# Mutating a nanobody against a bacterial HEPN domain-containing protein

The starting design is a nanobody (VHH) of 116 residues that sits across a largely helical face of its target, a bacterial HEPN domain-containing protein. All structures and outcomes described here are computed, and none has been measured.

Target sequence: MRAEAERWFRFAEEDLRVAALVFEEQIYTQTCFHAQQAVEKILKGLLVYQERLPPKTHALLYLWEQLSPNPLSDFKEEISLLNLFYAPTRYPDALPGSLPDGYPSKDIAEKALQWATAIYQRAQEYIKRSAIE

Starting nanobody sequence: QVQLVESGGGLVRTGGSLRLSCAASGSGANLAITKWYRQAPGLQREWIATIYTRSPPDYASSVEGRFTGSRENEETVYLYLNNLEPEDTAVYYCEVLNRRAIRIYWGQGTQVTVSS

The two are predicted to dock like this:
């Protein structure tokens, strides 16, 4: 169980490293994609850490709602918005009304990267505190 | 552990200039995205600039044309404050996304005071 949670977190870390690199290369679709993928893996890793079977879903809020205790309780809005950024980057025919030409802006990609990094940091802090006990 | 230190603040007359620095030290130091904020007494923090590795900087309208950000290297970013006015008096902070540590860091701030 702990080893599986650590694998989820390792893959999430890899997604975040990729997101940061492609952001520097101004590839904002991939920034948003990898930021969302990182958060999905963080949520699943936390559920596994809490000894639960993570649902097979891409719905971030559904995963987030299953956390008890929820170390990410103050990230609800950010997690919801990350899910919106994900749809255009995975399904090119899904064009949200707020994204020109279905492509995320630098501002959107920057937010996605920043929020996903903050969520990762919070998850790691939670795991560290729980391991001390 | 990465530490961020802002420096370069001080007392300056209206119309003067200062150079602030945001410097990271420690294992895995990397200033991938550096944001500058300022906070005047009794006010909320105000975003003023974002310095990227490969894109031109972004600036708040309140400082555009007067403030210029530049990256010295992976560990140091500068913010040049020109044509300073008393309204620019604040504590200036940098916030850094460090892609190697996968963390967001804040510094302790550096005081800028602009006298009439």

Numbering runs sequentially along each chain, without an antibody scheme. The nanobody's CDR1 and CDR2 meet the target around Phe23, Glu24, Lys106 and Glu110. CDR3 lies along the target helix that runs from Leu113 to Gln121 and reaches across to Leu16, Arg17 and Ala20. Each step mutates the nanobody and compares the result with the parent sequence, the best design up to that point.

## Step 1: T53V + R100I

Thr53 in CDR2 rests against target Glu24, and Arg100 in CDR3 makes a backbone hydrogen bond to target Arg17. Predicted affinity is essentially unchanged, and the parent sequence stays. Val53, similar in shape to threonine, keeps the Glu24 contact, while Ile100 only grazes Arg17. The lost hydrogen bond may contribute little, although the two mutations could offset each other.

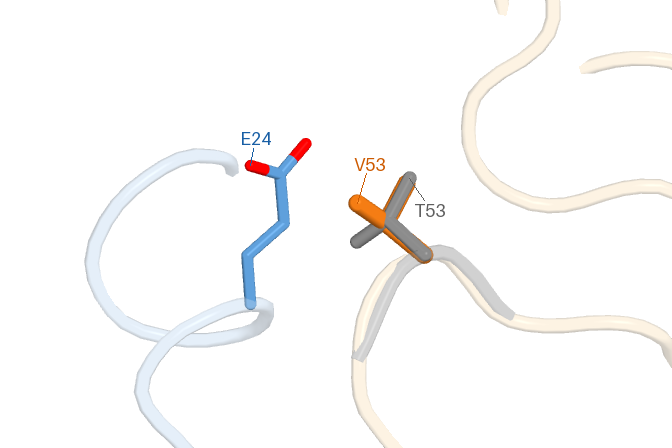
T53V beside target Glu24, with the old side chain in gray, the new one in orange and the target in blue. In every panel, a dashed line is a polar contact in that particular model; the discussion ignores those that don't recur across predictions.

## Step 2: A32L

Ala32 in CDR1 hardly reaches target Glu24. With leucine in its place, the nanobody is predicted to bind better, and A32L is carried forward. Leu32 lies against target Ala20 and Glu24, while binder Arg54 loses its close packing with Glu25. The longer nonpolar side chain probably covers surface that alanine leaves open.

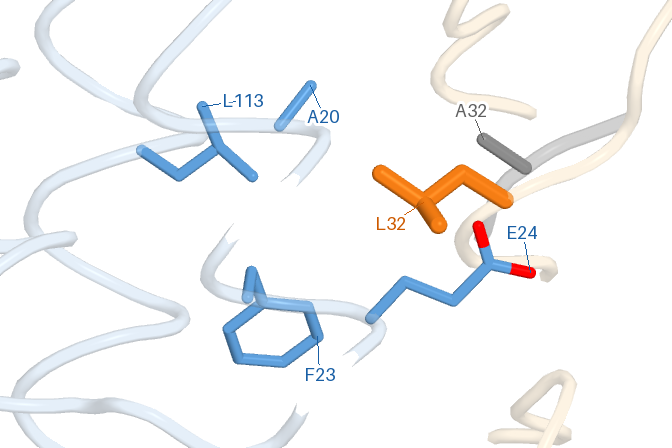
A32L with target Ala20, Phe23, Glu24 and Leu113.

## Step 3: L31F + A101S

Neither Leu31 in CDR1 nor Ala101 in CDR3 is in steady contact with the target. Predicted affinity rises, and both mutations join the parent sequence. Phe31 and Ser101 make no lasting contact either, so the interface does not explain the gain. An effect on loop shape is possible, but cannot be assigned to either mutation.

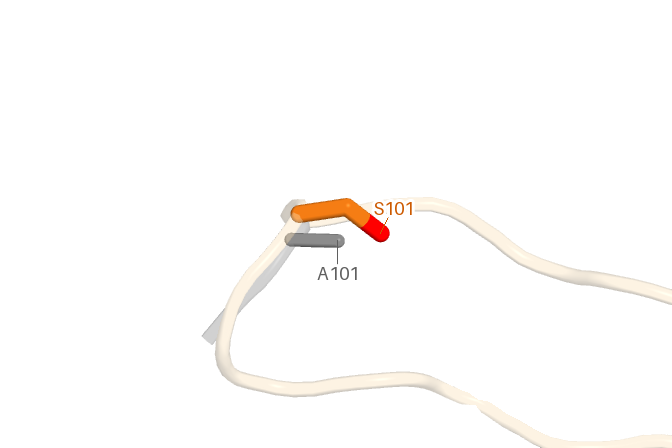
A101S, with no target residue close enough to be drawn.

## Step 4: I33S + R103Y

Ile33 in CDR1 lies against target Phe23. Arg103 in CDR3 touches target Gln121 and, in the current parent sequence, forms a salt bridge with Glu125. Predicted affinity falls sharply, and the pair is discarded.

Ser33 gives up Phe23 for a hydrogen bond to target Glu110, and Tyr103 keeps Gln121 without the salt bridge. Binder Tyr52 loses its hold on Glu110, while Lys35, Ser55 and Pro56 pick up contacts with target Gln114 or Lys106. These additions seem a poor exchange for nonpolar cover over Phe23 and the original polar pairings.

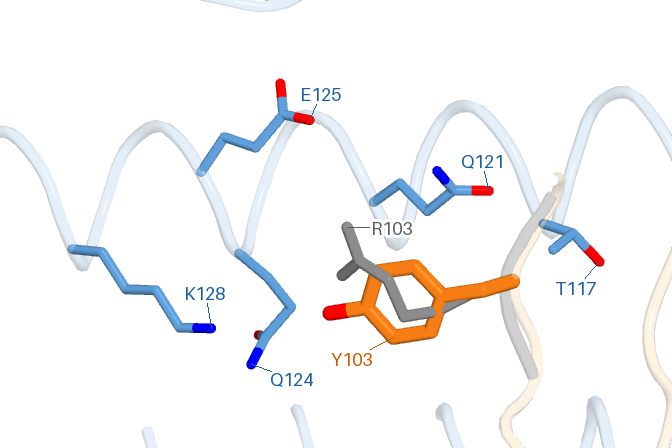
R103Y with target Thr117, Gln121, Gln124, Glu125 and Lys128.

## Step 5: T53R

In the parent sequence, Thr53 now both touches target Glu24 and hydrogen-bonds to it. The arginine variant is predicted to bind worse, so threonine stays. Arg53 does form a salt bridge with Glu24, and binder Arg54 gains a backbone hydrogen bond to target Gln26. With binder Arg99 already paired to Glu24 and Arg54 next door, another long, positive side chain may cost more in crowding and flexibility than it returns.

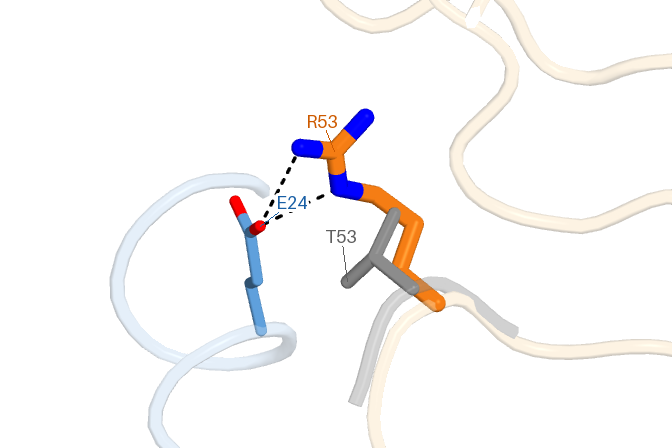
T53R beside target Glu24.

## Step 6: P56Y + I104N

Pro56 in CDR2 just brushes target Lys106. Ile104 in CDR3 sits against target Gln114, Thr117 and Ala118, with a backbone hydrogen bond to Gln121. The variant is predicted to bind much worse and is set aside.

Tyr56 is as marginal a contact as the proline, and Asn104 retains only the backbone bond. Binder Glu95 also loses a hydrogen bond to Gln114, and Arg103 its salt bridge to Glu125. Loss of the isoleucine's nonpolar fit against the helix is the likeliest cause, though removing a proline may also loosen CDR2.

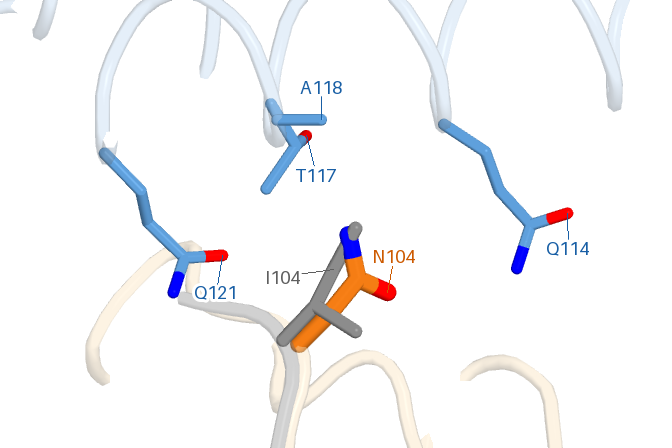
I104N with target Gln114, Thr117, Ala118 and Gln121.

## Step 7: N98D + R103W

Asn98 in CDR3 has no stable partner on the target, while Arg103 touches target Gln121 and pairs with Glu125. Here predicted affinity rises, and both mutations are carried forward.

Trp103 spreads over target Tyr120, Gln121, Gln124 and Glu125, Asp98 stays clear of the interface, and binder Leu32 slips off Glu24. The broad indole ring plausibly makes up for the salt bridge by covering more of the helix. Asp98 could also contribute, through charge or loop shape.

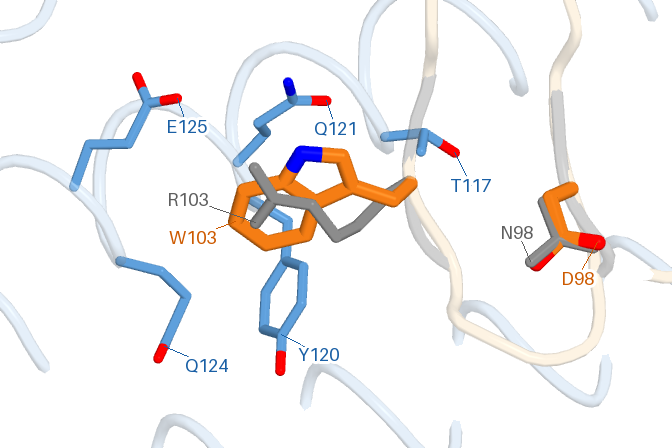
R103W + N98D, with target Thr117, Tyr120, Gln121, Gln124 and Glu125.

## Step 8: I33L

Ile33 now contacts target Glu110 as well as Phe23. Exchanging it for leucine leaves predicted affinity about level, and isoleucine is retained. Leu33 touches the same residues, which suggests that nonpolar bulk matters more here than where the side chain branches.

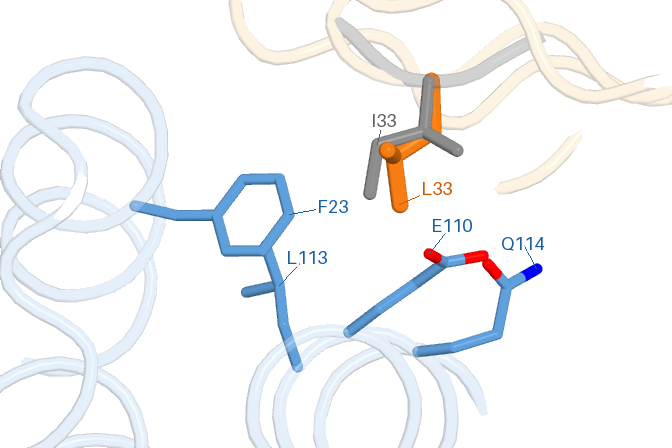
I33L with target Phe23, Glu110, Leu113 and Gln114.

## Step 9: Y52W + D58E

Tyr52 in CDR2 lies against target Phe23, Lys106 and Glu110, and hydrogen-bonds to Glu110. Asp58 forms a salt bridge with Lys106, close to the like charges of target Asp107 and Glu110. Predicted affinity falls, and neither mutation is kept.

Trp52 has the same neighbors but lacks the hydrogen bond. Glu58 preserves the salt bridge and is no longer near Glu110, and binder Leu32 regains Glu24. Since the charge arrangement looks no less favorable, the missing tyrosine hydroxyl is the more likely cause, although it is not tested alone.

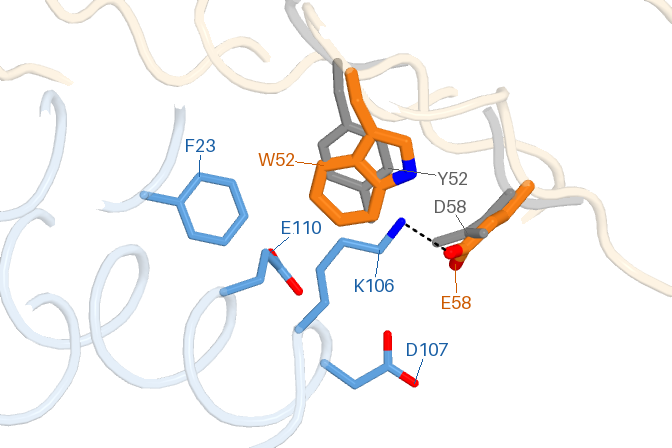
Y52W + D58E with target Phe23, Lys106, Asp107 and Glu110.

## Step 10: S101T + W103R

Ser101 skims target Arg17, and Trp103 covers target Tyr120, Gln121, Gln124 and Glu125. The variant is predicted to bind about as well as the parent sequence, which stays in place.

Thr101 has no steady contact, and Arg103 recovers its earlier hold on Gln121 and its salt bridge to Glu125. Broad packing and a charge pair may therefore be comparable solutions at position 103. This cautions against crediting the gain in step 7 to tryptophan alone.

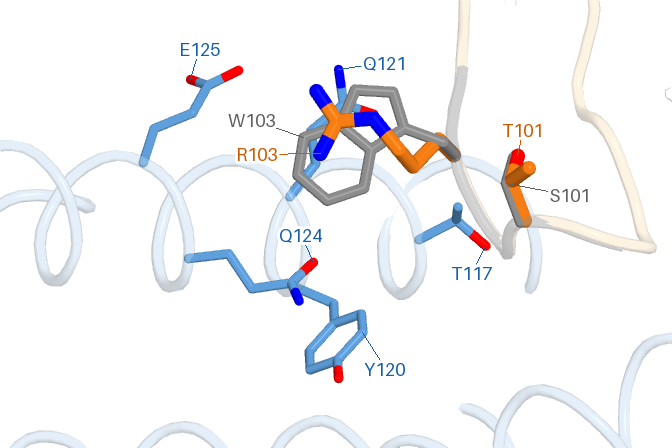
W103R + S101T, with target Thr117, Tyr120, Gln121, Gln124 and Glu125.

## Step 11: L32I + L97S

Leu32 now rests on target Ala20 and Phe23, and Leu97 in CDR3 on target Leu113, Gln114 and Thr117. A large fall in predicted affinity follows, and both leucines stay.

Ile32 trades Phe23 for Glu24, and Ser97 offers only a hydrogen bond to Gln114. Binder Ile33 and Lys35 gain contacts with Gln114, and Arg99 with Ala20, but Arg54 lets go of Glu24. Serine probably leaves the nonpolar surface around Leu113 poorly covered, and the shift at position 32 may add to the loss.

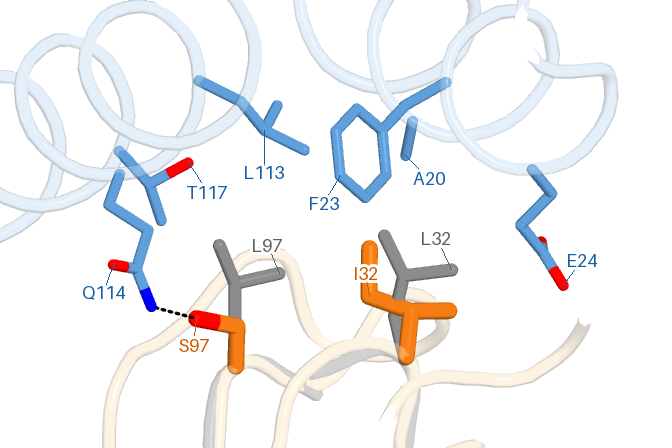
L32I + L97S with target Ala20, Phe23, Glu24, Leu113, Gln114 and Thr117.

## Step 12: K35Y

Lys35 in CDR1 forms a salt bridge with target Glu110. With tyrosine here, the nanobody is predicted to bind far worse, and lysine is retained. The variant cannot be placed reliably on the target, so its contacts are unknown. Tyrosine removes the charge opposite Glu110 and adds a rigid ring, either of which could disrupt the interface.

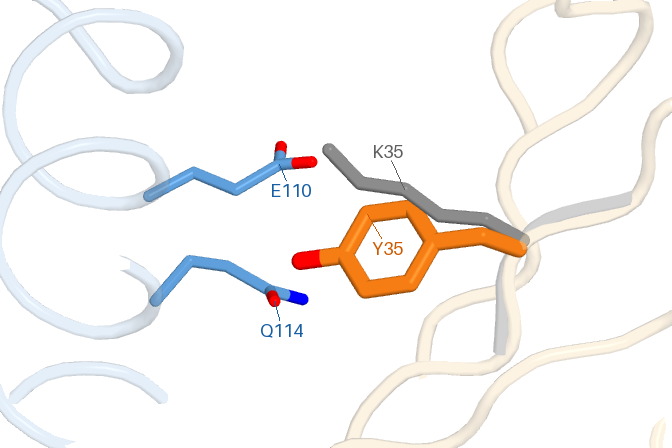
K35Y laid onto the parent sequence's pose, with target Glu110 and Gln114.

## Step 13: T53V + I104V

Thr53 touches and hydrogen-bonds to target Glu24, while Ile104 contacts target Gln114, Thr117 and Ala118 and bonds to Gln121 through the backbone. Predicted affinity falls steeply, leaving the parent sequence unchanged.

Val53 still touches Glu24 but cannot hydrogen-bond through its side chain. Val104 keeps Thr117 and the backbone bond, yet falls short of Gln114 and Ala118. Together with step 6, this suggests that position 104 needs the full reach of isoleucine. T53V appears tolerated in step 1, but here it removes a hydrogen bond and may share responsibility.

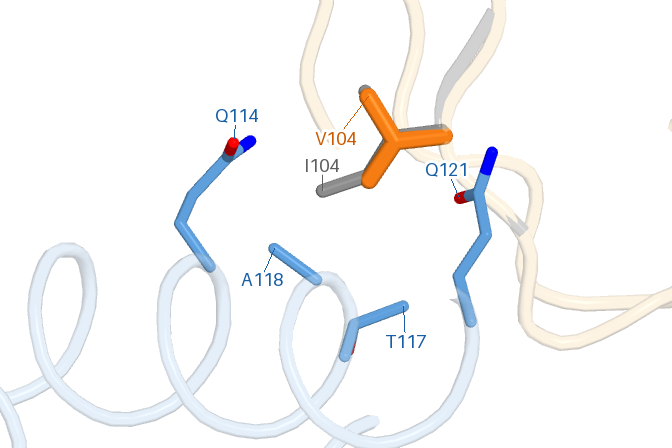
I104V with target Gln114, Thr117, Ala118 and Gln121.

## Step 14: R99F + I102L

In CDR3, Arg99 forms a salt bridge with target Glu24 and a backbone hydrogen bond to Arg17, and Ile102 nestles against target Leu16, Arg17 and Tyr120. This pair is predicted to bind worse and is not adopted.

Phe99 keeps the backbone bond and lies against target Arg17, Ala20 and Leu21, while Leu102 loses Tyr120. Binder Leu32 regains Glu24, but that residue loses its salt bridges to both position 99 and Arg54. The added nonpolar contact apparently does not repay these losses.

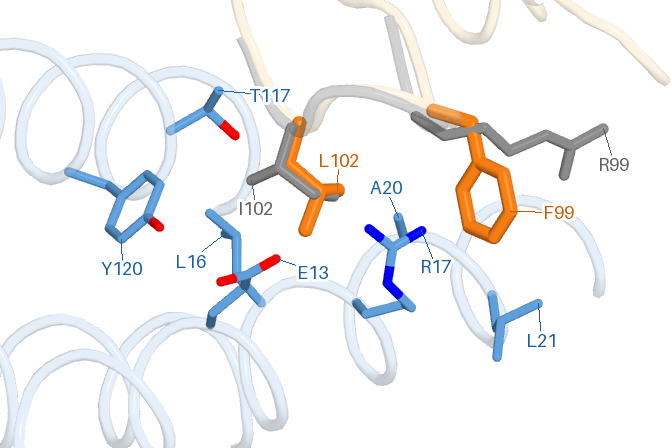
I102L + R99F with target Leu16, Arg17, Ala20, Leu21 and Tyr120.

## Step 15: Y52M + W103T

Tyr52 contacts target Phe23 and Lys106 and hydrogen-bonds to Glu110, while Trp103 spans target Tyr120, Gln121, Gln124 and Glu125. The variant is predicted to bind much worse, and both aromatic residues stay.

Met52 keeps Phe23 and Lys106 but loses Glu110 entirely, and Thr103 reaches only Gln121. Binder Ser55 loses its hydrogen bond to target Gln26. Leu32 regains Glu24 and Asp58 is no longer near Glu110, but these shifts seem too minor to offset weakened contacts in both loops.

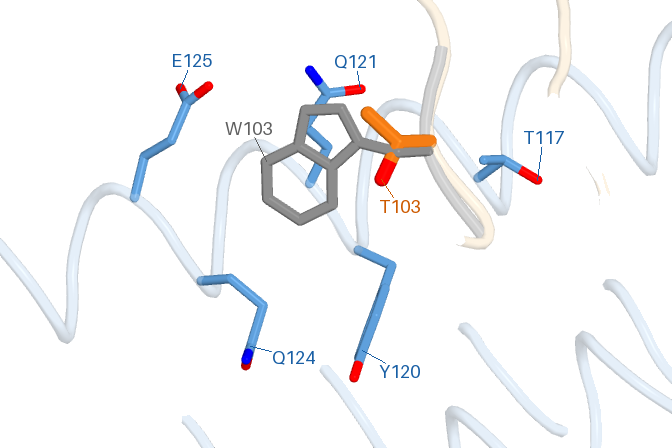
W103T with target Thr117, Tyr120, Gln121, Gln124 and Glu125.

## The final design

The best design is the one from step 7, carrying L31F + A32L + N98D + A101S + R103W. It is predicted to bind far better than the starting design, and its interface is modelled with confidence.

Final nanobody sequence: QVQLVESGGGLVRTGGSLRLSCAASGSGANFLITKWYRQAPGLQREWIATIYTRSPPDYASSVEGRFTGSRENEETVYLYLNNLEPEDTAVYYCEVLDRRSIWIYWGQGTQVTVSS

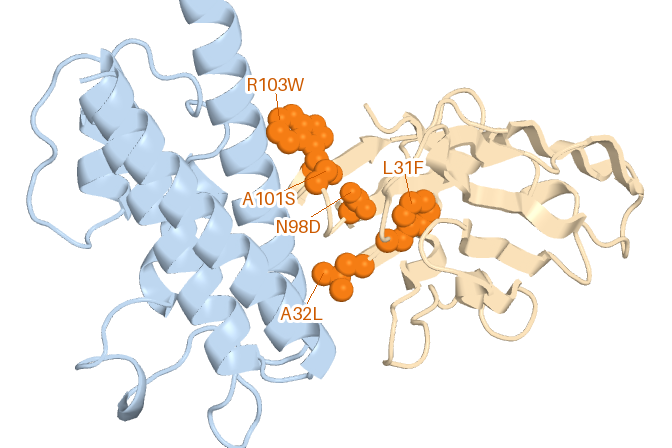
The final complex, with the target in pale blue, the nanobody in pale orange and the side chains that differ from the start as orange spheres.

## What the target wants from a binder

The predictions favor nonpolar side chains that fill the space over the target's helices: leucine at binder position 32 over Ala20 and Phe23, isoleucine or leucine at 33 beside Phe23, leucine at 97 over Leu113, and isoleucine at 102 and 104, against Tyr120 and Ala118 respectively. Position 103 accepts either tryptophan lying along the helix or arginine paired with Glu125.

They also favor specific partners for the target's charges. Target Glu110 takes Lys35 and the hydroxyl of Tyr52, Glu24 takes Thr53, Arg54 and Arg99, and Lys106 takes Asp58. Binder Phe31, Asp98 and Ser101 accompany predicted gains without a clear role at the interface.

The predictions disfavor small or polar replacements at 33, 97 and 104, loss of either partner of Glu110, and an extra arginine at 53. Most of these preferences are inferred from paired mutations, and only A32L, I33L, K35Y and T53R are tested alone.